# Designing a minibinder against a G39P N-terminal domain protein

The target is a replicative helicase inhibitor G39P N-terminal domain-containing protein from Xylophilus sp. Leaf220, and the sequence shown may be just one domain of it.

Target sequence: MSTRAEAQDALPKRVAAKLFLRLAEQFGDRMADMFASSTAEAVQQQWSEVLAGYAPEELARGLMACRQRVFPPHPAEFARLCRPSLDPELAWLEAVDGQRERREGRKGEWSHPAVWRASCAMSFELRTRAYSDCAKRWAWVLQKEHRAGWGEPVPMPALQIVADVKVGAPPAAVRERMAQILASAGRGRTNESTKCG

The binder was a 79-residue miniprotein that began as: MPRSREEIERRKARALEMLEQHGDADDDDEDQSPDGREERRVLRRLAHLMARTDNPSMFIFILFILRNLDPDFFRRVRR

The site was mostly helical. Target residues Ala17, Phe20, Leu21, Ala24, Met31, Phe35, Ala40 and Val43 offered nonpolar surface, accompanied by basic Lys13, Arg14, Lys18 and Arg22, acidic Glu25, Asp29 and Glu41, polar Gln44 and the loop residue Gly28. The binder met it with its second and third helices and the loop between them.

All structures and changes in binding described here were computed, not measured.

## 1. Arg45Glu, Phe61Ser and Leu69Val

Together, these changes greatly underperformed the starting design in silico. Binder Arg45, in helix 2, had formed a salt bridge with target Glu25. In helix 3, Phe61 had rested against target Phe20, Phe35, Ala40 and Val43, and Leu69 against Arg14 and Ala17. The variant could not be placed reliably. Charge reversal and lost nonpolar bulk were both plausible causes, but could not be separated.

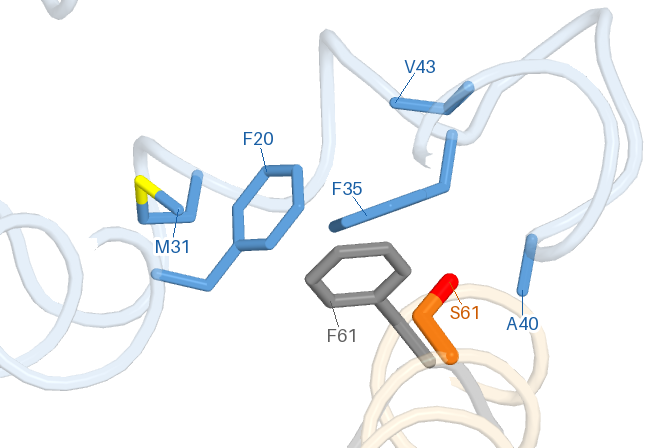
Phe61Ser beside target Phe20, Met31, Phe35, Ala40 and Val43, with the old side chain gray, the new one orange and target residues blue. Dashes in these pictures mark polar contacts in a single prediction; some don't hold up in repeat predictions, and the text doesn't count them.

## 2. Met58Gln

Met58Gln underperformed the starting design in silico by a wide margin. The helix 3 methionine had lain against target Ala24 and Met31, and with glutamine no dependable binding arrangement emerged. The side chains are similar in length, so putting a polar amide on nonpolar surface was a likely problem.

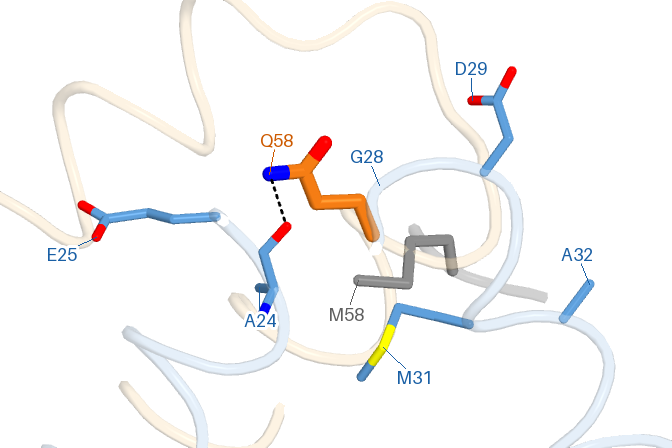
Met58Gln near target Ala24, Gly28, Asp29 and Met31.

## 3. Thr53Asn

This loop change underperformed in silico, leaving the starting design as the current lead. Asparagine preserved threonine's hydrogen bond to target Asp29. Elsewhere, binder Leu69 gained a backbone hydrogen bond to target Arg14, while the binder's Glu38 lost its salt bridge to Lys18 and its Phe61 left Ala40. The local contact alone did not explain the result.

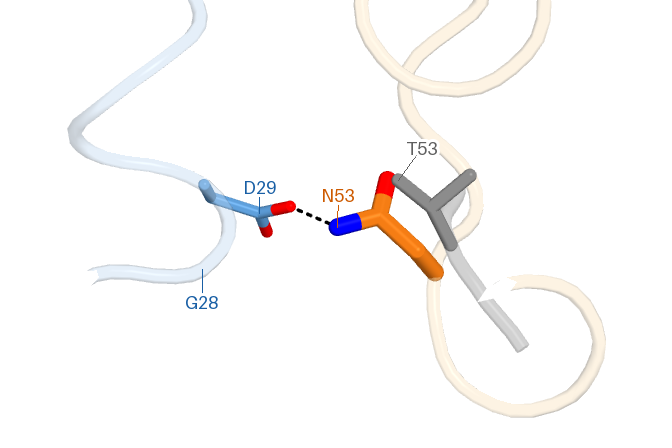
Thr53Asn beside target Gly28 and Asp29.

## 4. Arg52Gln

With Arg52Gln, the design outperformed the start in silico and became the current lead. The helix 2 arginine had made no persistent target contact, and glutamine only grazed target Asp29. The salt bridge from binder Glu38 to target Lys18 disappeared, as did some packing by binder Val42 and Leu69. These contacts offered no clear reason for the gain.

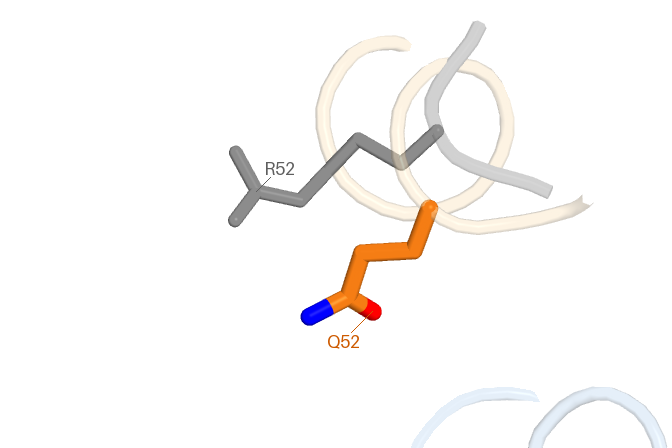
Arg52Gln, with no target residue close enough to be drawn.

## 5. Met58Gln

Made alongside the retained Gln52, Met58Gln greatly underperformed the current lead in silico. Glutamine traded contact with target Ala24 and Met31 for a hydrogen bond to the Gly28 backbone. Binder Glu38 and Glu39 regained salt bridges to target Lys18 and Arg14, while Thr53 lost its bond to Asp29. The added polar contacts apparently could not replace methionine's nonpolar fit.

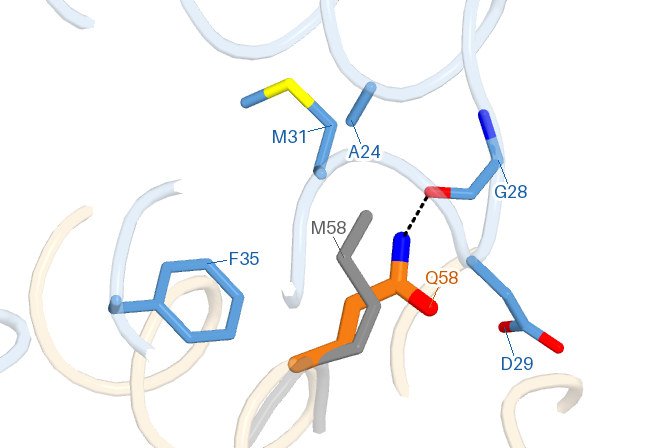
Met58Gln among target Ala24, Gly28, Asp29, Met31 and Phe35.

## 6. Val42Phe, Arg45Tyr and Thr53His

In silico, this combination underperformed the current lead severely. Binder Val42 had only brushed target Leu21, Arg45 had contacted Leu21 and paired with Glu25, and Thr53 had hydrogen-bonded to Asp29. The variant's position on the target was uncertain. The new rings may have crowded the interface, and tyrosine could not supply arginine's charge, but no single change could be blamed.

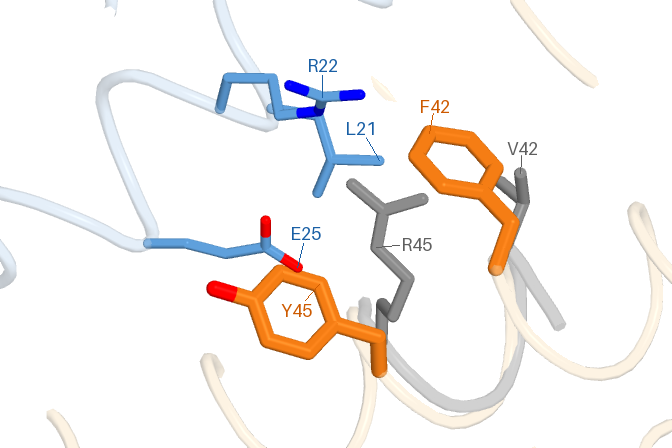
Arg45Tyr and Val42Phe near target Leu21, Arg22 and Glu25, with the variant laid onto the earlier design's pose.

## 7. Ser57Ala, Met58Gln and Asn68Gln

These helix 3 changes heavily underperformed the current lead in silico. Binder Ser57 had touched target Phe35, Met58 had met Ala24 and Met31, and Asn68 had hydrogen-bonded to Gln44. No trustworthy complex was obtained. Met58Gln alone had already been very costly, so the result revealed little about its companions.

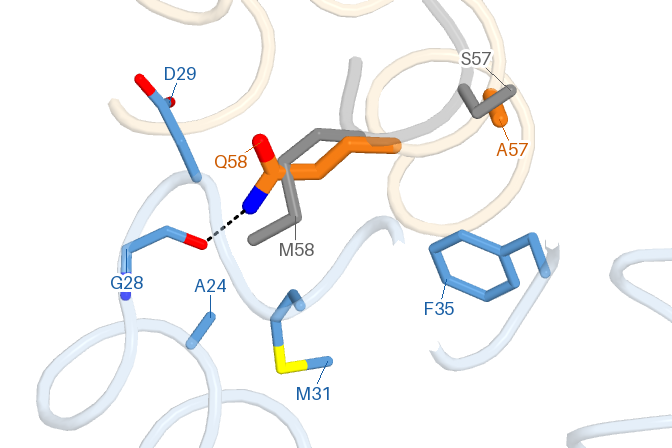
Met58Gln and Ser57Ala near target Ala24, Met31 and Phe35.

## 8. Leu46Ile, Ile60Trp and Asn68Asp

The design carrying these changes outperformed the current lead in silico and replaced it, keeping Gln52. Binder position 46, in helix 2, loosened its contact with target Leu21, and position 60, in helix 3, did likewise with Ala40. Further along helix 3, residue 68 exchanged a hydrogen bond to target Gln44 for contact with Lys13.

Aspartate may have suited that basic neighbor, although no salt bridge was seen and binder Arg67 now also lay near the lysine. Binder Met58 extended its contacts to target Gly28 and Phe35, another possible benefit. None of the changes was tested alone, so the credit belonged to the set.

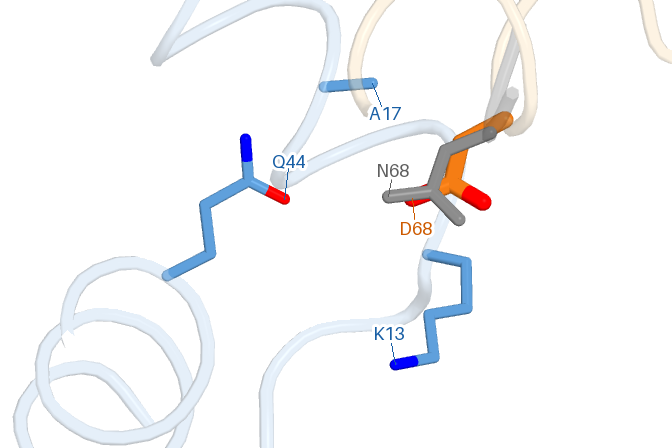
Asn68Asp near target Lys13, Ala17 and Gln44.

## 9. Met58Leu

Met58Leu greatly underperformed the new lead in silico. Methionine had spanned target Ala24, Gly28, Met31 and Phe35, whereas leucine touched Asp29 and Met31. Binder Asp54 also lost a backbone hydrogen bond to target Asp29. Nonpolar character was apparently not enough: methionine's flexible, unbranched chain probably fitted where branched leucine could not.

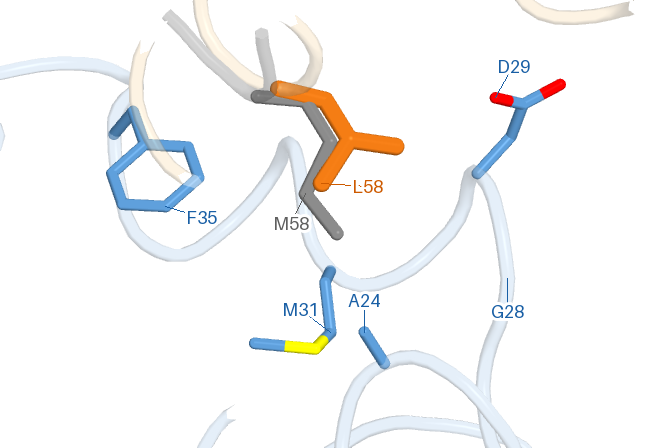
Met58Leu among target Ala24, Gly28, Asp29, Met31 and Phe35.

## 10. Phe61Val

Valine at binder position 61 underperformed the current lead's phenylalanine in silico. The larger residue had contacted target Phe20, Met31, Phe35, Ala40 and Gln44, with a backbone hydrogen bond to the last. Valine reached only Phe35, and binder Ser57 and Met58 both lost contact with that ring. A small side chain probably left this broad patch underfilled.

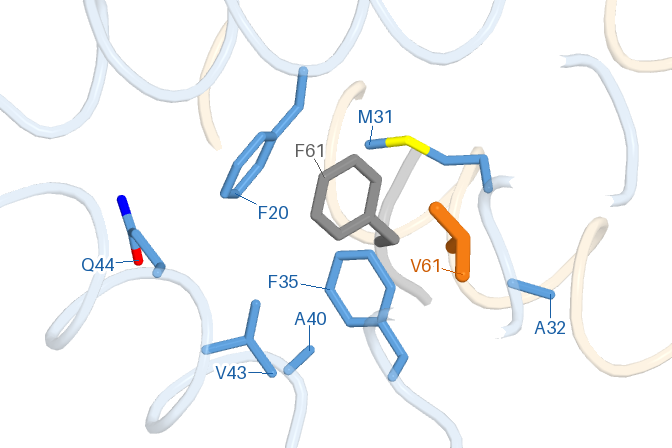
Phe61Val facing target Phe20, Met31, Phe35, Ala40 and Gln44.

## 11. Arg45Trp

Against the current lead, Arg45Trp underperformed sharply in silico. Arginine had lain along target Leu21 and formed a salt bridge with Glu25, despite the nearby positive charge of Arg22. Tryptophan kept the Leu21 contact and hydrogen-bonded to Glu25, but could not pair charges. Binder Leu49 also lost target Ala24 and Glu25, and Thr53 lost its bond to Asp29, suggesting that the bulky ring disturbed its neighbors.

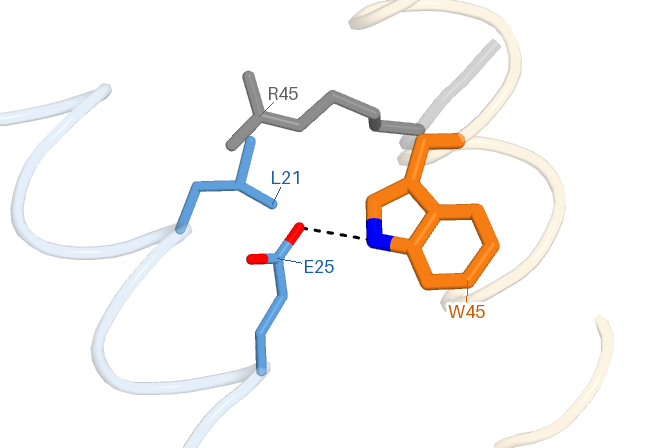
Arg45Trp beside target Leu21 and Glu25, with the old binder laid onto the new pose.

## 12. Glu20Leu, Met58Gln and Asp68Gln

This set underperformed the current lead in silico. Binder position 20, in helix 1, made no lasting target contact with either side chain. Gln58 gave up methionine's nonpolar contacts, touching target Asp29 and bonding to the Gly28 backbone. Gln68 left target Lys13 for Ala17 and a hydrogen bond to Gln44, while binder Phe61 lost its hold on Gln44. The loss was milder than with Met58Gln alone, but both the parent design and the accompanying changes differed.

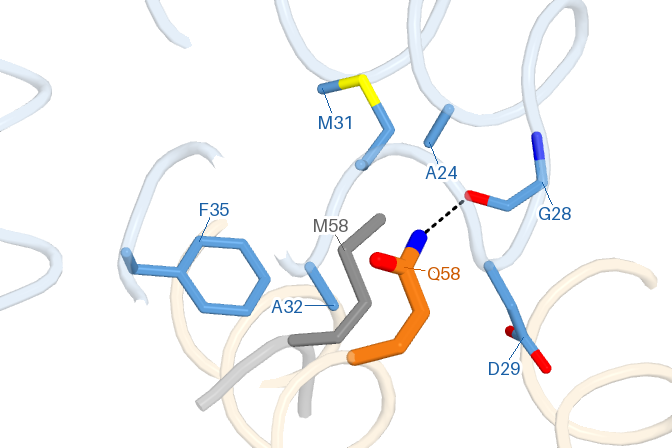
Met58Gln near target Ala24, Gly28, Asp29, Met31 and Phe35.

## 13. Leu49Met

Leu49Met, in helix 2, underperformed the current lead in silico. Methionine retained leucine's contacts with target Ala24 and Glu25 and added Leu21, which binder Arg45 then ceased to touch. The longer side chain may simply have displaced a useful neighbor.

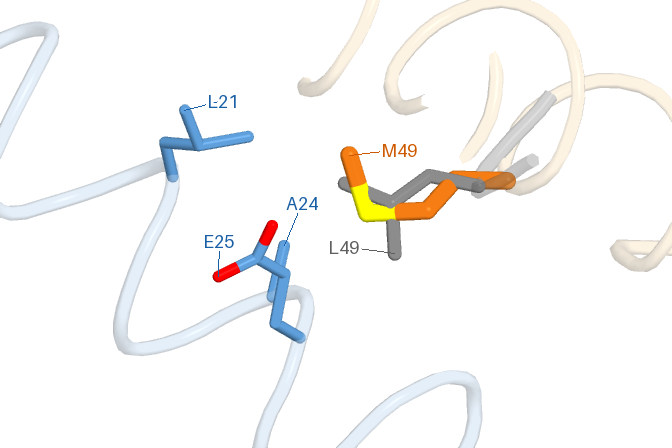
Leu49Met beside target Leu21, Ala24 and Glu25.

## 14. Ile65Leu

In silico, the Ile65Leu design underperformed the current lead. Both isomers reached from helix 3 to target Ala17, Phe20 and Leu21. However, binder Met58 shifted from target Ala24 and Gly28 toward Asp29 and Ala32, and Phe61 lost its backbone hydrogen bond to Gln44. The different branching may have altered how the helix sat.

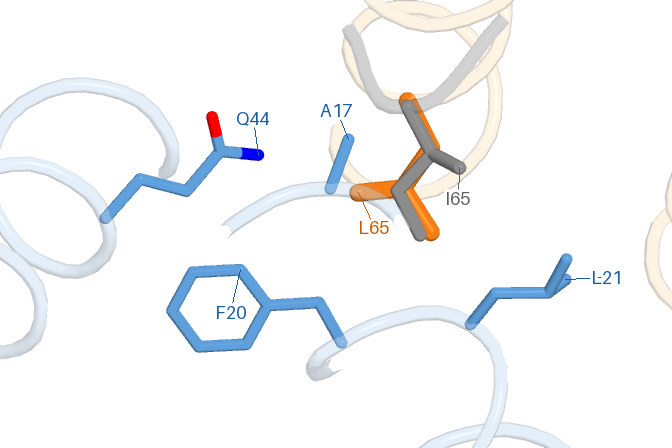
Ile65Leu near target Ala17, Phe20, Leu21 and Gln44.

## 15. Phe61Asp

Phe61Asp underperformed the current lead in silico by a large margin. The binder's ring had covered target Phe20, Met31, Phe35 and Ala40, and with aspartate the binding mode became uncertain. Beyond the loss of bulk, burying a charge on nonpolar surface is costly, which could explain why aspartate fared worse than valine.

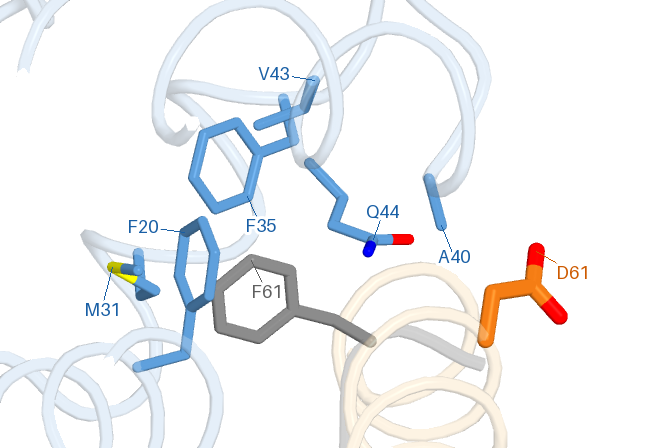
Phe61Asp facing target Phe20, Met31, Phe35, Ala40 and Val43.

## 16. Asp27Glu, Met58Gln and Asp68Gln

Combined, these changes underperformed the current lead in silico. Binder loop position 27 had no stable target contact before or after. Gln58 hydrogen-bonded to the backbones of target Gly28 and Ala32 but lost Ala24, Met31 and Phe35. Gln68 moved from target Lys13 to Ala17, and binder Phe61 again lost Gln44. The pattern resembled design 12, pointing toward the shared glutamines without separating their effects.

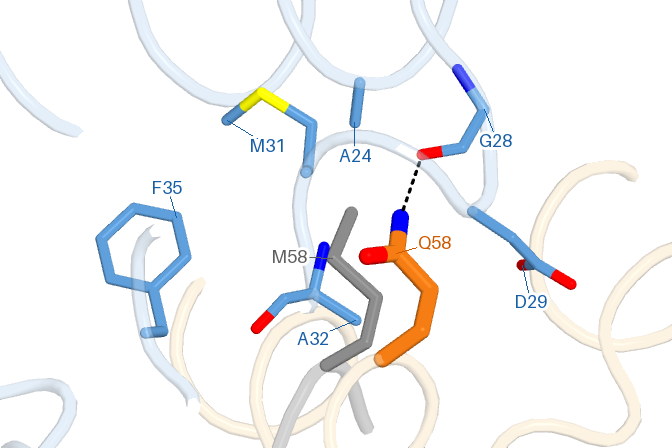
Met58Gln among target Ala24, Gly28, Asp29, Met31, Ala32 and Phe35.

## The final design

Design 8 was the best overall, carrying Leu46Ile, Arg52Gln, Ile60Trp and Asn68Asp. It greatly outperformed the start in silico, and its interface was predicted with confidence.

Final sequence: MPRSREEIERRKARALEMLEQHGDADDDDEDQSPDGREERRVLRRIAHLMAQTDNPSMFWFILFILRDLDPDFFRRVRR

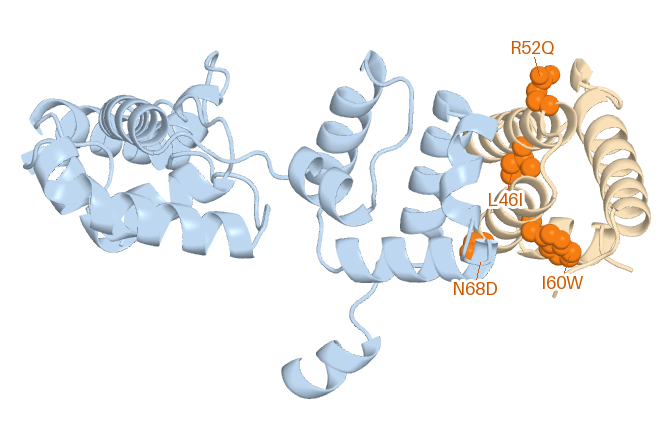
The final complex, with the target pale blue, the binder pale orange and the side chains that differ from the start shown as orange spheres.

## What this target wants from a binder

The predictions favor a closely fitted nonpolar core on binder helix 3. That means flexible methionine at 58 against target Ala24, Gly28, Met31 and Phe35, a large aromatic residue at 61 over Phe20, Met31, Phe35 and Ala40, and isoleucine at 65 against Ala17, Phe20 and Leu21. Binder Phe64 and Leu69 extended this surface in the model, though neither was varied alone.

Around the core, they favor binder Arg45 paired with target Glu25, Leu49 against Ala24, and Thr53 hydrogen-bonded to Asp29. Glutamine was preferred to arginine at binder position 52 for unclear reasons, while Ile46, Trp60 and Asp68 near target Lys13 are supported only as a group.

The predictions argue against glutamine or leucine at binder position 58, small or charged residues at 61, and a bulky neutral ring at 45. Even conservative swaps at 49, 53 and 65 were predicted to weaken binding, so keeping a residue's own contacts did not guarantee keeping the fit around it.